The starting design was a nanobody modelled against a largely helical face of a GNAT family N-acetyltransferase from Alphaproteobacteria, with all three CDR loops in contact. The structures and binding effects described here all came from computer prediction, and none was measured at the bench.

Target sequence: MQLPYLSDRKSYDDATELMTIFGADAGYEAAARADRSLDLGNHIHFCHWRQIERLIILLADDQPVGTIH

Starting nanobody, numbered sequentially rather than by an antibody scheme: EVQLVESGGGLVQPGGSLRLSCAASGVTLKYATMGWFRQAPGKGREFVATHIPLSSGSRTNYADSVKGRFTISRDNAGNSVYLQMNSLRAEDTAVYYCLFSVQASPDSPRYRNYWGQGTQVTVSS

Backbone model:
Amino acid sequence: MQLPYLSDRKSYDDATELMTIFGADAGYEAAARADRSLDLGNHIHFCHWRQIERLIILLADDQPVGTIH
Amino acid sequence: EVQLVESGGGLVQPGGSLRLSCAASGVTLKYATMGWFRQAPGKGREFVATHIPLSSGSRTNYADSVKGRFTISRDNAGNSVYLQMNSLRAEDTAVYYCLFSVQASPDSPRYRNYWGQGTQVTVSS
Repeated sequence: MQLPYLSDRKSYDDATELMTIFGADAGYEAAARADRSLDLGNHIHFCHWRQIERLIILLADDQPVGTIH
Repeated sequence: EVQLVESGGGLVQPGGSLRLSCAASGVTLKYATMGWFRQAPGKGREFVATHIPLSSGSRTNYADSVKGRFTISRDNAGNSVYLQMNSLRAEDTAVYYCLFSVQASPDSPRYRNYWGQGTQVTVSS
């Protein structure tokens, strides 16, 4: 398994916080935050929460599937 | 500034029903994620239910142990969240906490998680 490389530790912390609180719904919470950011016109926050959503999906898929190593 | 008040707990027999309420103030609720968690004596806090507002329609989800028995809902104004609990069992005995997860302010990238003080539910013969 390869963990995602992050240039911003905040993104990993955000993803992990959501997974801790929301479990299987963490991706949906990130999507909701992206929705709000887009509605408010904040493209930087929109992109951030979209990346967090993708990171959560990647992290969840890697754990339950027979990851090499 | 954000205040959460739970109510509706109590003592009920197995098979009975209770309706929990959680009222929020000091927050705009259109985009707030709402949830219910519970903690039984000697155990950690356990997820029960969530309501996540999405542009495509709200998502609700439930712990496997309560699916089909519990229903999360919110009022028309969005200031309150409810948990309808049917077919209660002894293992549902716990303190129930509501959660609101909201943006700290309209311009902030940060989110805040607010928890209520809890309401006791006891299911006993």

In CDR1, Tyr31 lay against the target's Arg36 and Asp39, and Thr33 against its Phe22 and Glu29. CDR2 covered the target from Asp25 to Asp35, with the binder's Thr50, Arg59 and framework Asn61 all making polar contacts with Asp25. CDR3 reached the target's Phe22, Arg33, Arg36, His45 and Trp49. This design was the first template, the running best on which mutations were made and against which they were judged.

L54E+L99V was predicted to be severely damaging. Leu54 in CDR2 had rested on the target's Ala31 and Ala32, and Leu99 in CDR3 on its Phe22. The mutant could not be placed reliably, so blame was hard to assign, although a glutamate would be a poor match for two alanine methyl groups.

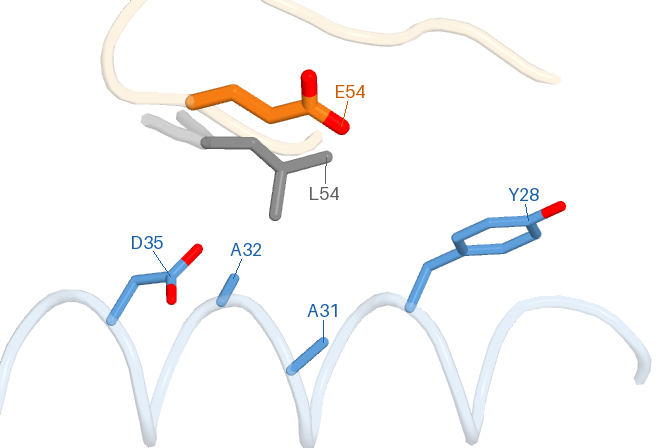
L54E near the target's Ala31, Ala32 and Asp35, with the old side chain in gray, the new one in orange and target residues in blue. These views use one predicted model apiece and draw its polar contacts as dashes; the text follows the consensus of the predictions, so the two can differ.

Y111R underperformed badly in silico. The CDR3 tyrosine had packed against the target's Arg33 and Trp49, and the arginine version had no dependable binding mode. An aromatic ring can lie against both an indole and a guanidinium group, whereas a second positive charge might be repelled by Arg33.

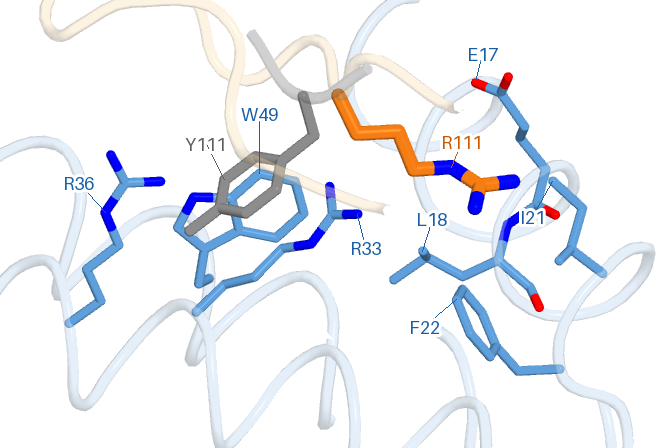
Y111R among the target's Phe22, Arg33, Arg36 and Trp49.

With T33V+S101D+S108T, predicted affinity was much lower. Thr33 had hydrogen-bonded to the target's Glu29, which valine cannot do. In CDR3, Ser101 had bonded to the target's Arg33, while Ser108 only grazed its His45. No convincing complex emerged to separate the three effects.

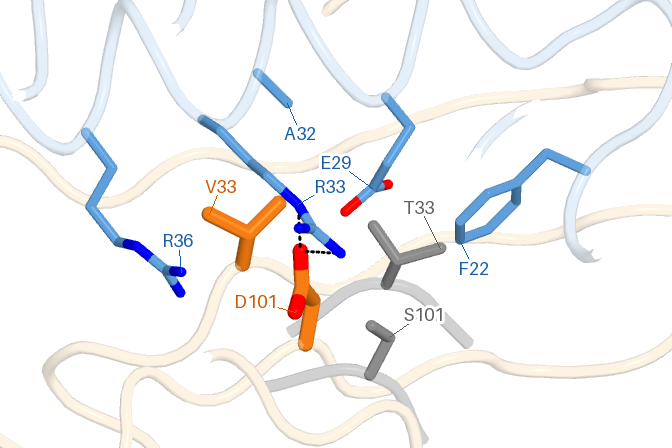
S101D and T33V beside the target's Phe22, Glu29 and Arg33.

L99V alone was predicted to be harmful. Leucine had reached the target's Phe22, but valine kept no consistent contact. It is just as nonpolar but one carbon shorter, which suggested that reach mattered here.

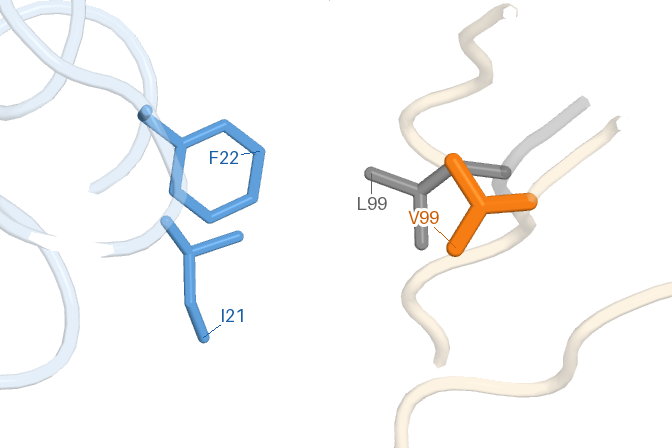
L99V opposite the target's Ile21 and Phe22.

T33A+R59I+P109H was predicted to be strongly deleterious, and its position on the target was uncertain. Alanine could not keep Thr33's hydrogen bond to the target's Glu29, nor isoleucine Arg59's salt bridge to its Asp25. Histidine also replaced the CDR3 proline that had sat on the target's His45. Any of these could have contributed.

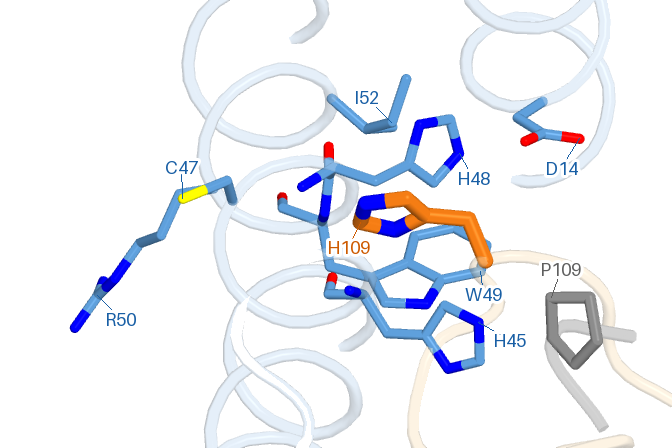
P109H near the target's His45, His48 and Trp49, with the variant laid onto the earlier design's pose.

Predicted affinity was lower for L99G, which yielded no trustworthy arrangement. Glycine left no side chain to meet the target's Phe22 and may also have loosened the base of CDR3.

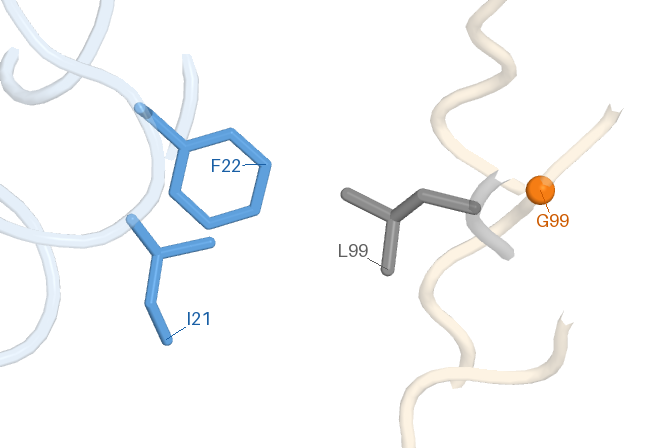
L99G facing the target's Ile21 and Phe22.

R59K+Y111H underperformed in silico. Lysine retained the charge that Arg59 had offered the target's Asp25, but not the flat guanidinium group suited to lying on its Tyr28. Histidine offered the target's Arg33 and Trp49 a smaller ring than tyrosine had. Both explanations were tentative, since the modelled complex was unreliable.

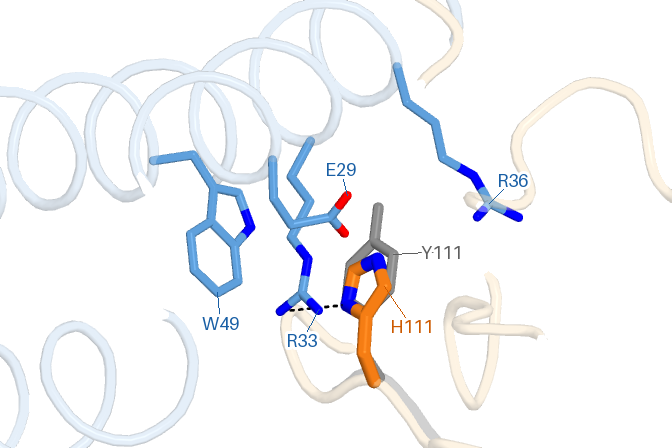
Y111H beside the target's Arg33 and Trp49.

P109L+R110E was predicted to be advantageous and became the template. Pro109 had touched only the target's His45, whereas leucine also packed against His48 and Trp49. Nearby, the binder's Asp107 gained a hydrogen bond to the target's Asn42. Neither arginine nor glutamate at binder position 110 made steady contact, so leucine's coverage of three rings was the likelier explanation, though it was not tested separately.

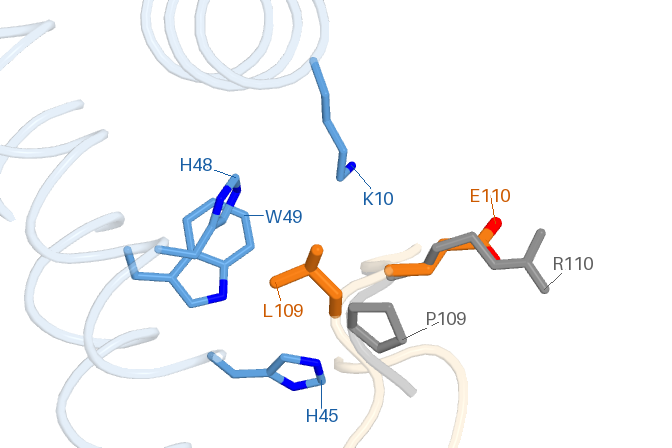
P109L and R110E with the target's Lys10, His45, His48 and Trp49.

R59L+L99N+N113S was predicted to be deleterious. Leu59 still lay on the target's Tyr28 but could not form the salt bridge to its Asp25, and the binder's Ile52 and Leu54 also lost some packing. Binder positions 99 and 113 only brushed the target around Ile21, both before and after. The visible losses therefore centered on CDR2.

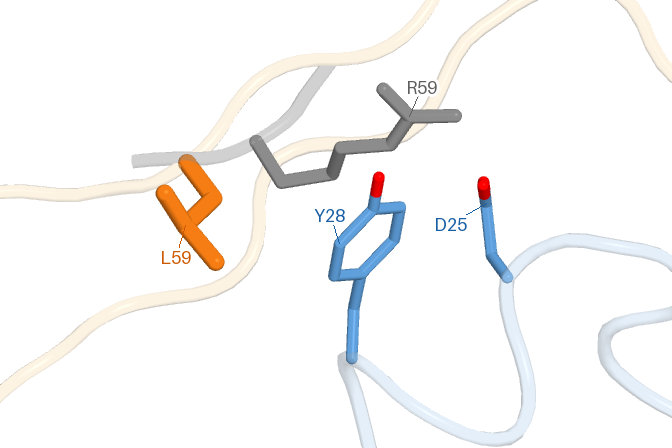
R59L next to the target's Asp25 and Tyr28.

R59E+L99V+Y111V was predicted to be very harmful, leaving no credible placement. It put an acid where Arg59 had paired with the target's Asp25, shortened Leu99 and removed the ring that had met the target's Arg33 and Trp49. Charge repulsion and lost packing were both plausible causes.

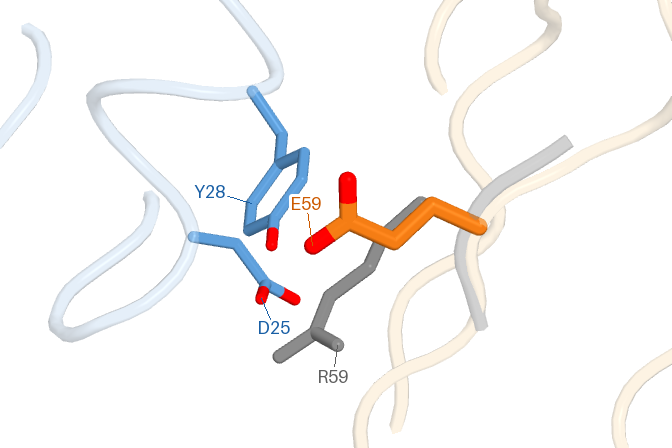
R59E near the target's Asp25 and Tyr28, shown with the variant superimposed on the earlier design's pose.

Q103V lowered predicted affinity. Gln103 in CDR3 had packed against the target's Arg36 and hydrogen-bonded to it, while the short, nonpolar valine made no lasting contact. The binder's Tyr31 and Thr33 picked up bonds to Arg36, and its Asn113 one to the target's Glu17. These apparently did not compensate, as Tyr31 lost its bond to the target's Asp39 and Ser55 its backbone bond to the target's Asp35.

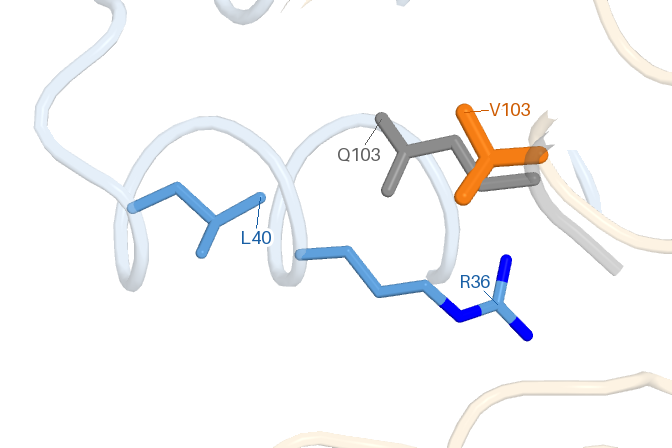
Q103V beside the target's Arg36 and Leu40.

T50F outperformed the template in silico and replaced it. Threonine's hydrogen bond to the target's Asp25 gave way to a ring packed against both Asp25 and Phe22. The binder's Asp107 also gained contact with the target's Leu40, while Ile52 drew away from its Glu29. Covering the aromatic Phe22 was probably worth more than one polar bond to an aspartate that had other partners.

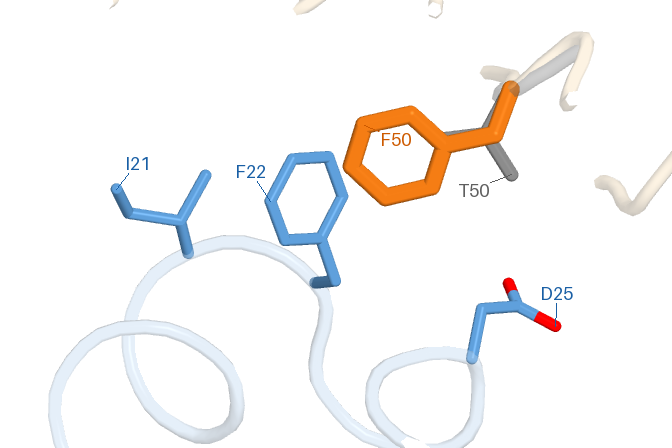
T50F with the target's Ile21, Phe22 and Asp25.

E110F+Y111R was predicted to be highly damaging. Phe110, like the glutamate before it, found no regular partner. Arg111 kept contact with the target's Arg33 and Trp49 and formed salt bridges to its Asp14 and Glu17, but brought a positive charge close to Arg33. The binder's Asp107 also lost its hold on the target's Leu40 and Asn42. As with Y111R alone, arginine appeared a poor substitute for the ring, despite the new salt bridges.

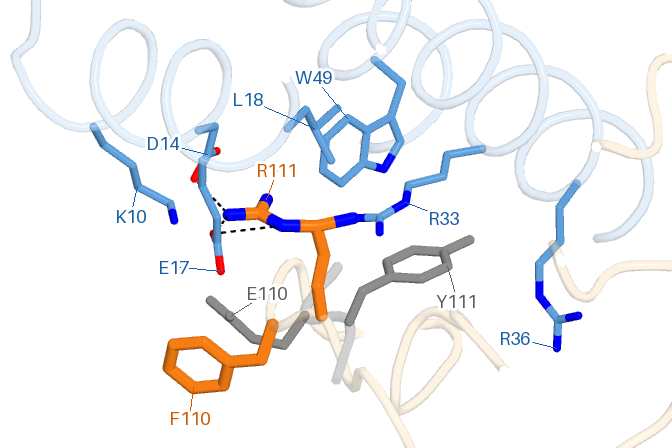
Y111R and E110F near the target's Asp14, Glu17, Arg33 and Trp49.

I52F+S55R+D107N was predicted to be beneficial and was carried forward. Ile52 had by then been packing only on the target's Tyr28, whereas phenylalanine spanned Phe22, Asp25, Tyr28 and Glu29. Arg55 gave up serine's side-chain hydrogen bond to the target's Asp35 but kept the backbone one, reached its Leu38 and formed a salt bridge with its Asp39. Asn107 retained the contacts with the target's Leu40 and Asn42, though not the backbone bond to its His45.

Elsewhere, the binder's Pro53 and Leu99 settled onto the target's Ala32 and Phe22, respectively, while Tyr31 lost its bond to the target's Asp39 and Arg59 its salt bridge to Asp25. Broader packing and the new charge pair could both have helped, but no mutation was isolated.

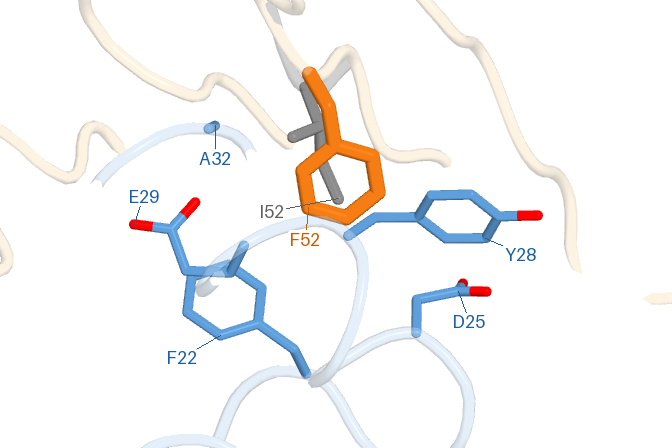
I52F among the target's Phe22, Asp25, Tyr28 and Glu29.

S101E was predicted to be harmful. Serine's hydrogen bond to the target's Arg33 became a salt bridge, but the new carboxylate also sat close to the target's Glu29. The glutamate packed on the target's Phe22, and the binder's Leu99 lost that contact. A small, neutral side chain seemed to fit better between opposite charges, consistent with the earlier design containing S101D.

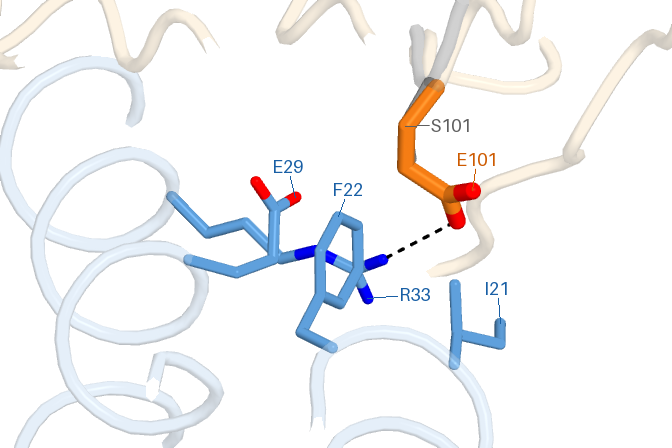
S101E with the target's Phe22, Glu29 and Arg33.

For F50T+F52I+L109V, predicted affinity was far lower. Thr50 regained its bond to the target's Asp25, but neither it nor Ile52 touched the target's Phe22. Val109 met the same three target rings as leucine had. Despite new bonds to the target's Arg36, CDR2 lost contacts with its Ala31, Ala32 and Asp35. Removing both phenylalanines was the likeliest cause, although valine may have contributed.

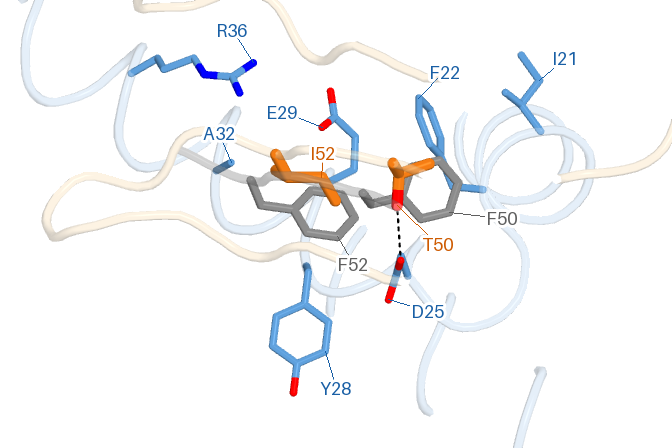
F52I and F50T facing the target's Phe22, Asp25, Tyr28 and Glu29.

N107H was predicted to be neutral, and the template kept asparagine. Histidine gave up the packing on the target's Leu40 and the hydrogen bond to its Asn42, and only skimmed its His45. Those contacts thus appeared dispensable.

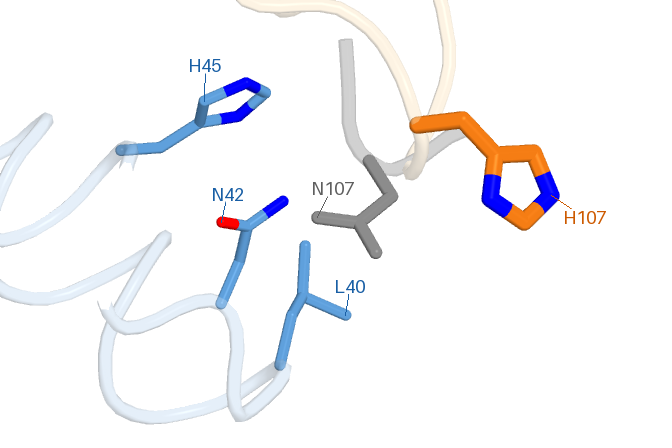
N107H near the target's Leu40, Asn42 and His45.

The best design overall carried T50F+I52F+S55R+D107N+P109L+R110E. Its interface was modelled with confidence, and its predicted affinity was much higher than that of the starting nanobody.

Final sequence: EVQLVESGGGLVQPGGSLRLSCAASGVTLKYATMGWFRQAPGKGREFVAFHFPLRSGSRTNYADSVKGRFTISRDNAGNSVYLQMNSLRAEDTAVYYCLFSVQASPNSLEYRNYWGQGTQVTVSS

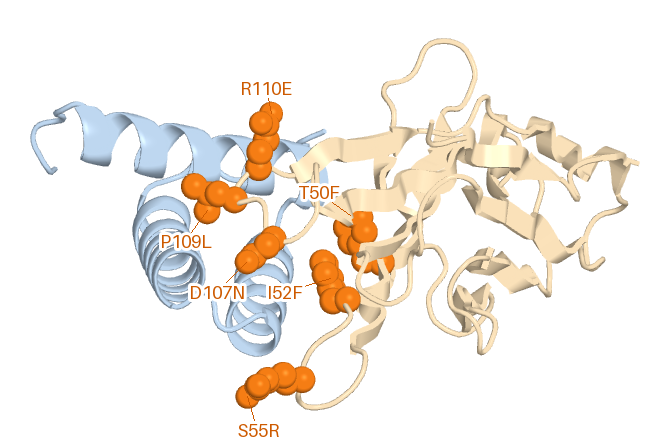
The whole final complex, with the target in pale blue, the binder in pale orange and side chains that differ from the start as orange spheres.

Taken together, the predictions favored nonpolar coverage of the target's aromatic residues. Around its Phe22 and Tyr28, that meant phenylalanines at binder positions 50 and 52, supported by Leu99. Its His45, His48 and Trp49 suited a leucine at binder position 109, while the binder's Tyr111 covered the target's Arg33 and Trp49. The favored designs also kept Leu54 on the target's two alanines, Thr33 at its Glu29, Ser101 at its Arg33 and Arg59 on its Tyr28. They retained Gln103, and the best added Arg55 toward the target's Asp39.

The predictions argued against shortening Leu99, replacing the Tyr111 ring, putting valine at binder position 103 or placing an acid at position 101, while position 107 looked more forgiving. Above all, they disfavored adding a salt bridge when it brought the new charge close to a like charge on the target.